# A nanobody against an acidic face of a PRC-barrel protein

A lone tyrosine, near the end of the chain, was the only aromatic residue in a site crowded with acidic side chains. That site belonged to our target, a PRC-barrel domain-containing protein from Aureimonas.

This was the target's sequence: MHRMILAATSALLLSGAAVQAQQAAAVEVNENVMLMPWNKSVDAIEGAKVLKSGDGVELGEVEAVLGTDANTPVALVVDFKGTTTGFTGSKVIPIDRFSPDGNRLTLTTSAAEIASFPEYAG

And this was the starting binder, a nanobody: QVQLVETGGGLVQPGGSLRLSCTASGFIFENKDMNWVRQAPGKGLEWLSSIGHDAATTTYADSVKGRFTISRDNAKNTLYLQMNSLQPDDTAVYFCARARGRLNPDDLSHWGQGTQVTVSS

Computed backbone of the complex, before any changes:
Amino acid sequence: MHRMILAATSALLLSGAAVQAQQAAAVEVNENVMLMPWNKSVDAIEGAKVLKSGDGVELGEVEAVLGTDANTPVALVVDFKGTTTGFTGSKVIPIDRFSPDGNRLTLTTSAAEIASFPEYAG
Amino acid sequence: QVQLVETGGGLVQPGGSLRLSCTASGFIFENKDMNWVRQAPGKGLEWLSSIGHDAATTTYADSVKGRFTISRDNAKNTLYLQMNSLQPDDTAVYFCARARGRLNPDDLSHWGQGTQVTVSS
């Protein structure tokens, strides 16, 4: 439980947006939901290998697709192998940092940005 | 849409061998860990073995370790179970299964219809 719950707490504007802003990618998205414009289902993304942009080194694998609800994907949980410096842990990363590469994904970001993303708490 | 179809079951004498196959369709097989589970008559489900999508990471229940070998051919979308030294207690319906995703690997939500293995003289 975050002590601030980041502001979100008392600022529920409604929509649920304020509470979900601090939990924006907390709900596991249904496996049949499509990720456009990739034209791939959540099921097709779950388990995919994640490669580093530029050199193609395998960084880890997609553990889950998370969203603001079960139909609205916004982030991927990546379980990093930990064999590449700065790419460690299980991180919640916005979808726009990835691009499709066959049955795999390529991640374009820096180690510093990875450190700033939330750890997935299960 | 996800389909898993087991084949290769049958009647075999004690000490014999069988190889089960599970053909998968409707999903990207190479991205998913796969499992074998069995159900003996009148008993609950017993998890037997898992294999990672890399085809190298394998785990086994103690009851089958050393006798059963899980493998997969990702190019053919097929999971295998080689069963050796079969005994009457191995009589069961054998299922291949996968979890929905990787967050809950023990929550097997996609199952085949099973294939019967009977070990009897």

All the structures and binding effects I will describe came from computation, and none was measured. Residues are numbered sequentially along each chain, not by an antibody scheme. Each mutant was made from the best design so far, which I will call the reference, and compared with it. Every change lay in one of the binder's three recognition loops, CDR1, CDR2 and CDR3.

## The charged side chains of CDR1 and CDR3

Under Glu30His/Lys32Arg/Arg102Lys, predicted binding to the target was severely impaired. In the starting binder, Glu30 hydrogen-bonded to target Asn103, and Arg102 formed a salt bridge with target Glu61. Binder Lys32 paired with target Asp43 and also hydrogen-bonded to the backbone of Asp43 and Glu46. The mutant could not be placed reliably on the target. Two of its changes preserved a positive charge, so side-chain shape may have mattered, but Glu30His could equally have been responsible.

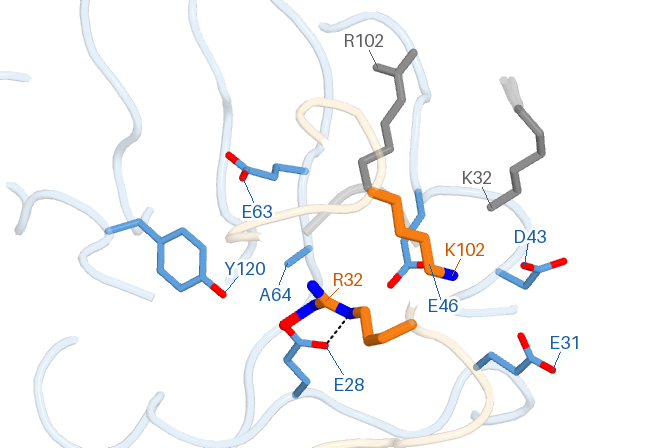
Arg102Lys and Lys32Arg are shown with old side chains in gray, new ones in orange, and target residues, including Asp43, Glu46 and Glu63, in blue. These views use one predicted model apiece and draw its polar contacts as dashes; the description keeps to bonds found in a majority of the models.

## Where CDR1 and CDR2 met the target

Introduced into the starting binder, Ile28Asn/Gly52Arg/Ala55Gly gave a better predicted affinity. In CDR1, Ile28 had rested against target Ala44 and Asn103, whereas the asparagine hydrogen-bonded to the backbone of Ala44. In CDR2, the new Arg52 just grazed target Glu61, where glycine had made no lasting contact, and position 55 had no steady partner before or after. Extra positive charge near an acidic surface may have helped, though this mutant alone could not separate the changes. All three were carried into the new reference.

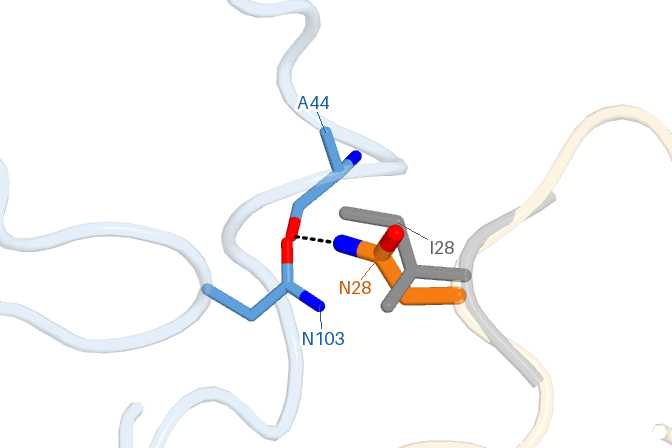
Ile28Asn is shown beside target Ala44 and Asn103.

## Around the target's Glu61

With Arg102Asn, the modelled association with the target seemed to deteriorate sharply. In the reference, this CDR3 arginine lay against target Gly47 and Glu63 while forming its salt bridge with Glu61. Asparagine, shorter and neutral, could probably supply neither the reach nor the attraction, and no dependable complex emerged.

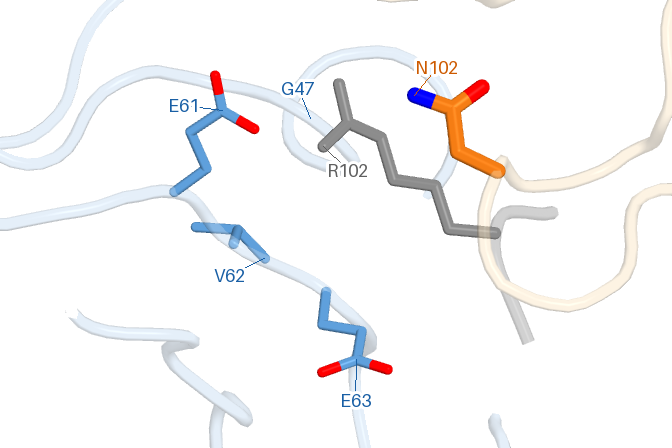
Arg102Asn is overlaid on the reference's pose, near target Gly47, Glu61, Val62 and Glu63.

When His53Tyr was tried, the reference remained by far the better predicted binder. His53, in CDR2, had hydrogen-bonded to the same target Glu61. Tyrosine can donate a hydrogen bond too, but its hydroxyl sits farther from the backbone, so it may have overshot the partner. The mutant's placement was too uncertain to confirm that.

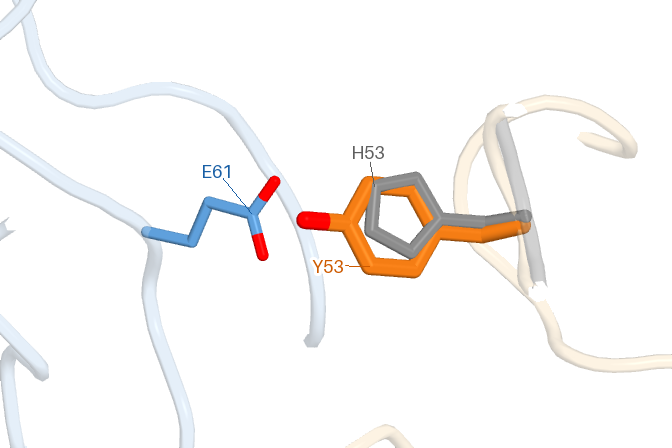
His53Tyr is overlaid on the reference's pose, next to target Glu61.

Computed binding under Arg98Lys/Arg100Gln/Arg102Tyr was greatly weakened. Of these CDR3 arginines, Arg98 had formed salt bridges with target Glu31 and Asp43, Arg100 had only brushed the surface, and Arg102 had paired with target Glu61. Their replacements yielded no trustworthy binding geometry. Removing two positive charges opposite so many carboxylates was a plausible cause, although no single change could be blamed.

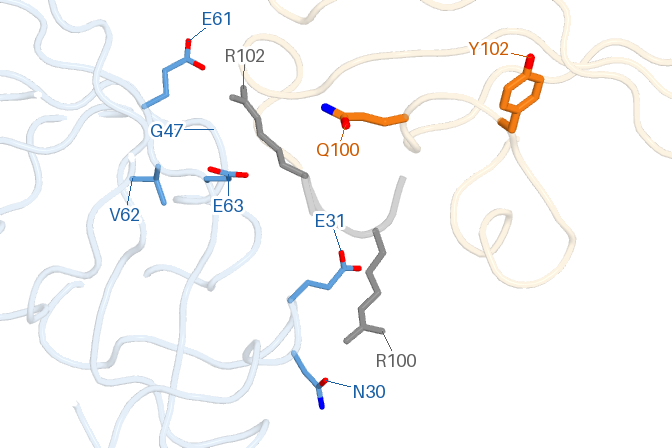
Arg100Gln and Arg102Tyr are overlaid on the reference's pose, among target residues including Asn30, Glu31, Glu61 and Glu63.

## Along the target's Gly47 and nearby loops

Introducing Asn31Thr left the expected affinity badly compromised. Binder Asn31, in CDR1, had sat against target Gly47, a residue with no side chain to cover its backbone. With threonine, the complex was no longer well defined. Threonine branches close to its own backbone, which might have disturbed the loop or fitted this surface poorly.

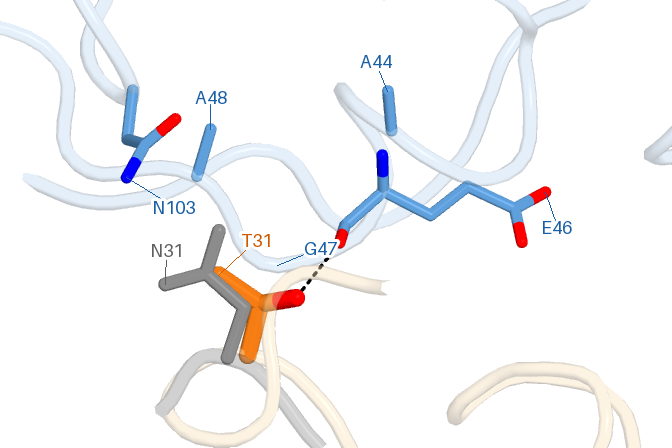
Asn31Thr is shown with target Ala44, Glu46, Gly47, Ala48 and Asn103.

With Arg100Gly, the predicted association seemed to fall away steeply. In this reference, binder Arg100 made only glancing contact with target Asn30, Glu31, Asp43 and Glu46, so its contacts hardly explained why the mutant found no convincing position. Perhaps its charge acted at a distance, or glycine made CDR3 too flexible.

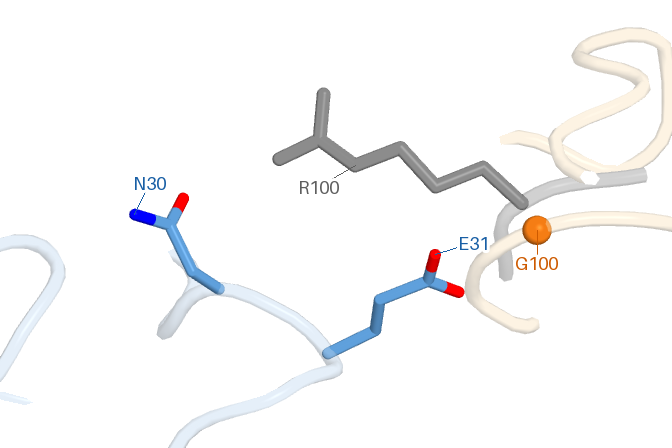
Arg100Gly is shown beside target Asn30 and Glu31.

Once Glu30Gln went in, the reference was predicted to be much the stronger binder. Binder Glu30 had only skimmed target Asn103 in the reference, and the glutamine mutant could not be positioned with any certainty. You might have expected that removing a negative charge would help against an acidic target, and the contacts did not explain why it hurt.

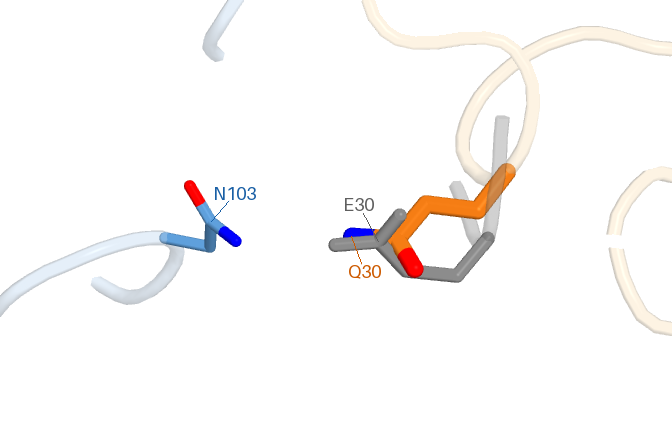
Glu30Gln is shown next to target Asn103.

## CDR3 and the strand from Glu61 to Ala64

Under Asn31Met/Arg100Lys/Leu103Arg, modelled binding was heavily impaired. Binder Leu103 had nestled among target Glu28, Glu63, Ala64 and Tyr120, the tyrosine I began with. An arginine might look attractive beside those glutamates, but it could have spoiled nonpolar packing against the alanine and the ring. With no reliable structure, and with binder positions 31 and 100 also altered, that remained a conjecture.

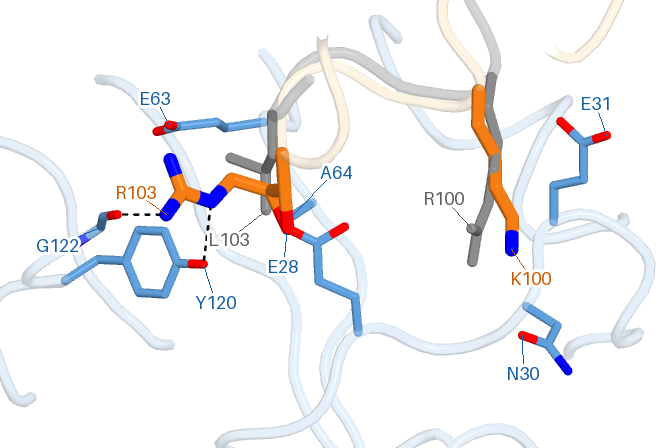
Leu103Arg and Arg100Lys are shown among target residues including Glu28, Glu31, Glu63, Ala64 and Tyr120.

Placed in the binder, Arg102Ser gave a far poorer computed affinity. Serine offers a hydroxyl, but it seemed much too short to lie along target Gly47 and Glu63, and it had no charge for Glu61. As with asparagine here, no credible bound arrangement appeared.

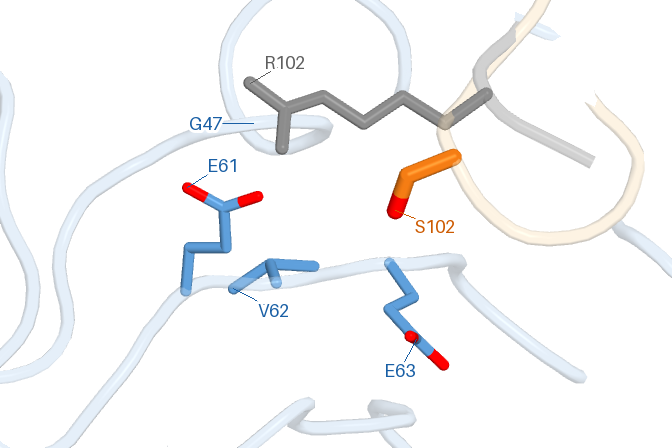
Arg102Ser is shown with target Gly47, Glu61, Val62 and Glu63.

With Arg102Phe, the predicted association seemed to worsen drastically. Phenylalanine had bulk to offer for packing but could form no salt bridge with target Glu61, and the binding mode was left unresolved. Small polar residues and a large aromatic one had now all fared badly here, suggesting that the position needed length and positive charge together.

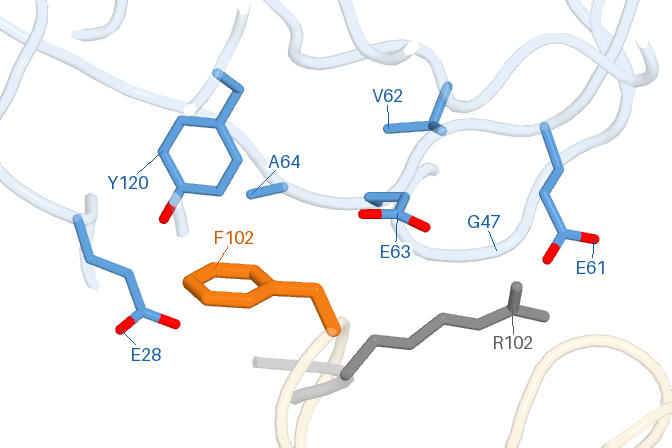
Arg102Phe is shown among target residues including Gly47, Glu61, Glu63 and Tyr120.

## The target's Ala44 patch and Glu28 loop

When Asn28Ile was made, the reference was outperformed in predicted binding. This restored the binder's starting residue, giving up the hydrogen bond to the backbone of target Ala44 and regaining packing against Ala44 and Asn103. Nonpolar contact apparently suited the spot better than a hydrogen bond for which water could compete. The mutant became the reference. It differed from the start only by Gly52Arg/Ala55Gly, so the earlier gain probably came from one or both of those changes.

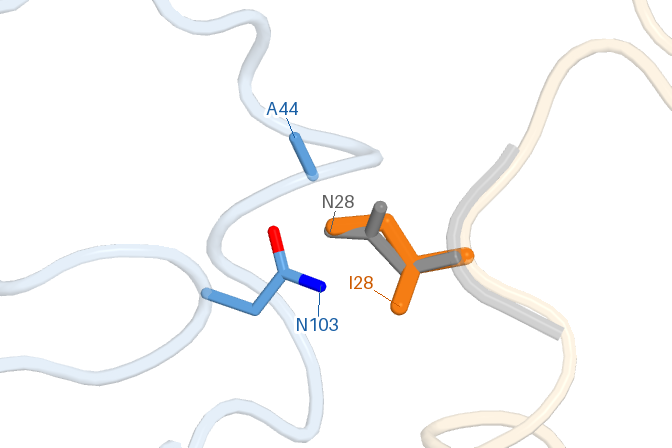
Asn28Ile is shown beside target Ala44 and Asn103.

Predicted binding under Arg100Phe was impaired. In the new reference, binder Arg100 was closely engaged: it formed a salt bridge with target Glu28, hydrogen-bonded to Asn30 and the backbone of Val29, and leaned on Glu31. Phenylalanine still lay against target Glu28, Asn30 and Glu31 but made none of the polar interactions. Covering this loop seemed to be worth less than pairing with its charges and backbone.

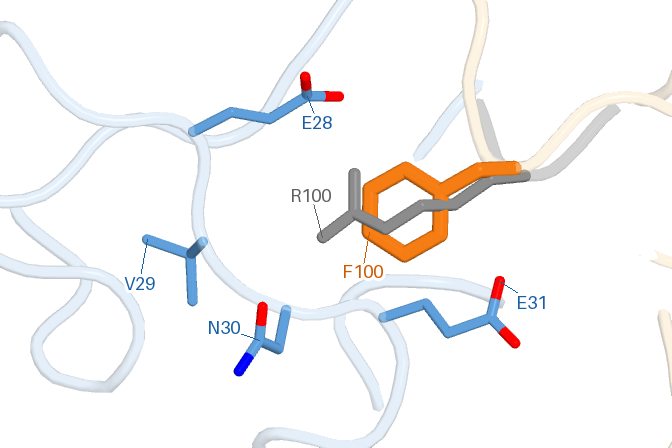
Arg100Phe is shown against target Glu28, Val29, Asn30 and Glu31.

Introduced into the binder, Asn31Phe gave an improved modelled affinity. Where asparagine had touched only target Gly47, the ring spread across Ala44, Gly47, Ala48 and Asn103, although binder Ile28 lost its own contact with that target asparagine. Alanines and glycine leave a shallow, fairly nonpolar surface, which a broad ring could plausibly cover in a way the short, branched threonine could not. Phe31 was kept, and this mutant became the reference.

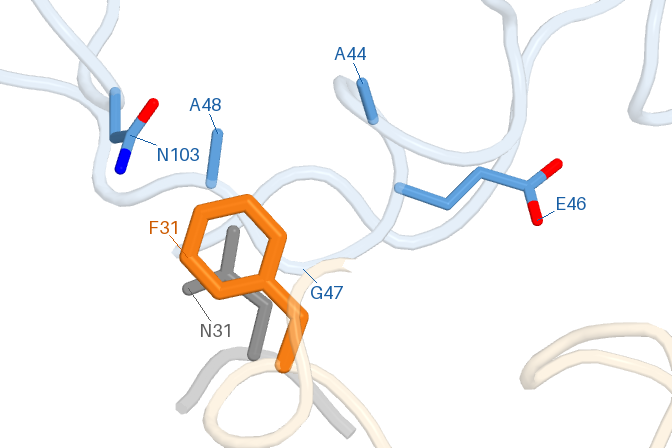
Asn31Phe is shown with target Ala44, Glu46, Gly47, Ala48 and Asn103.

With Arg100Ala, the computed association seemed to deteriorate. Binder Arg100 had by now formed salt bridges with target Glu28 and Glu46, while keeping its hydrogen bond to the Val29 backbone. Alanine merely grazed target Glu31, Asp43 and Glu46. Nearby, binder Arg102 gained a salt bridge with target Glu63, and binder Leu103 lost contact with that glutamate. The new pairing apparently did not make up for the losses.

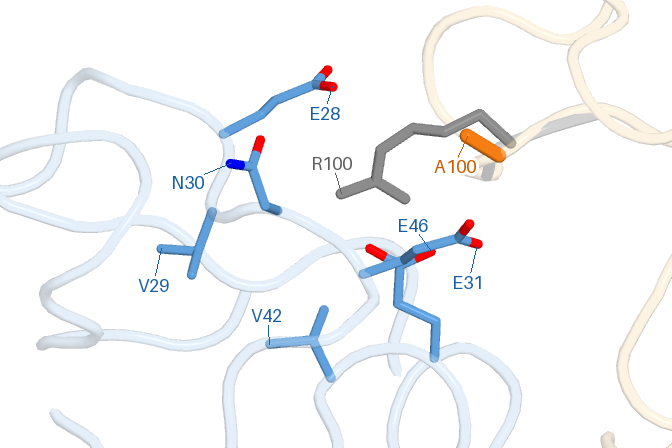
Arg100Ala is shown among target residues including Glu28, Val29, Glu31 and Glu46.

## From the target's Asp43 to Tyr120

When Lys32Tyr/Arg100Lys/Leu103Phe went in, the reference was the better predicted binder by a wide margin. Tyrosine removed the charge that binder Lys32 had presented to target Asp43. Lysine at 100 kept a charge but offered fewer hydrogen-bond donors, and phenylalanine at 103 may have crowded target Ala64 and Tyr120. Any of these could have contributed, and the modelled complex was too doubtful to distinguish them.

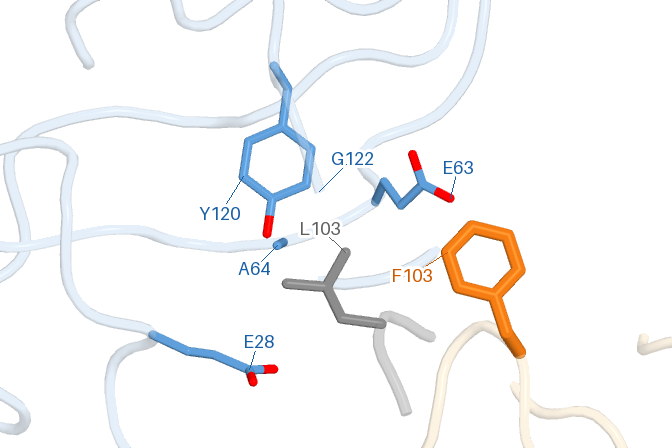
Leu103Phe is overlaid on the reference's pose, near target Glu28, Glu63, Ala64, Tyr120 and Gly122.

## The whole interface

The best design overall carried Asn31Phe/Gly52Arg/Ala55Gly relative to the start. It was predicted to bind far better than the starting nanobody, and its interface was modelled with confidence.

This was its sequence: QVQLVETGGGLVQPGGSLRLSCTASGFIFEFKDMNWVRQAPGKGLEWLSSIRHDGATTTYADSVKGRFTISRDNAKNTLYLQMNSLQPDDTAVYFCARARGRLNPDDLSHWGQGTQVTVSS

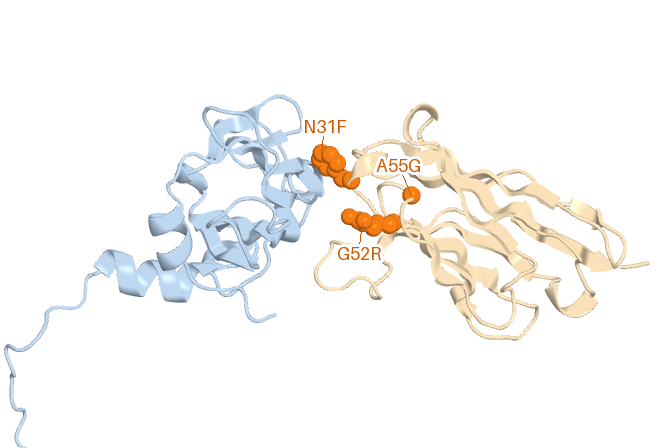
The final complex is shown with the target in pale blue, the binder in pale orange, and the side chains that differ from the start as orange spheres.

So what did this target want from a binder? The predictions favored positive side chains that reached particular carboxylates: binder Lys32 to target Asp43, Arg98 to target Glu31 and Asp43, Arg100 to target Glu28 and Glu46, and Arg102 to target Glu61. The evidence was firmest for Arg100 and Arg102, since Lys32 and Arg98 were never changed alone. Binder His53 added a hydrogen bond to target Glu61, and the untested His110 added another to target Glu31.

Between those charges, the predictions favored nonpolar packing, with binder Ile28 on target Ala44, a phenylalanine at 31 over the patch around target Gly47, and Leu103 beside target Ala64 and Tyr120. They also favored binder Arg52 and Gly55, tested only together, though neither made a steady contact in the final complex.

What the predictions argued against was a neutral residue at binder position 100 or 102, threonine at 31, tyrosine at 53 and, for reasons the contacts left open, glutamine at 30. The favored binder kept its long, charged side chains on the acidic residues and put its nonpolar ones where the target's side chains were small.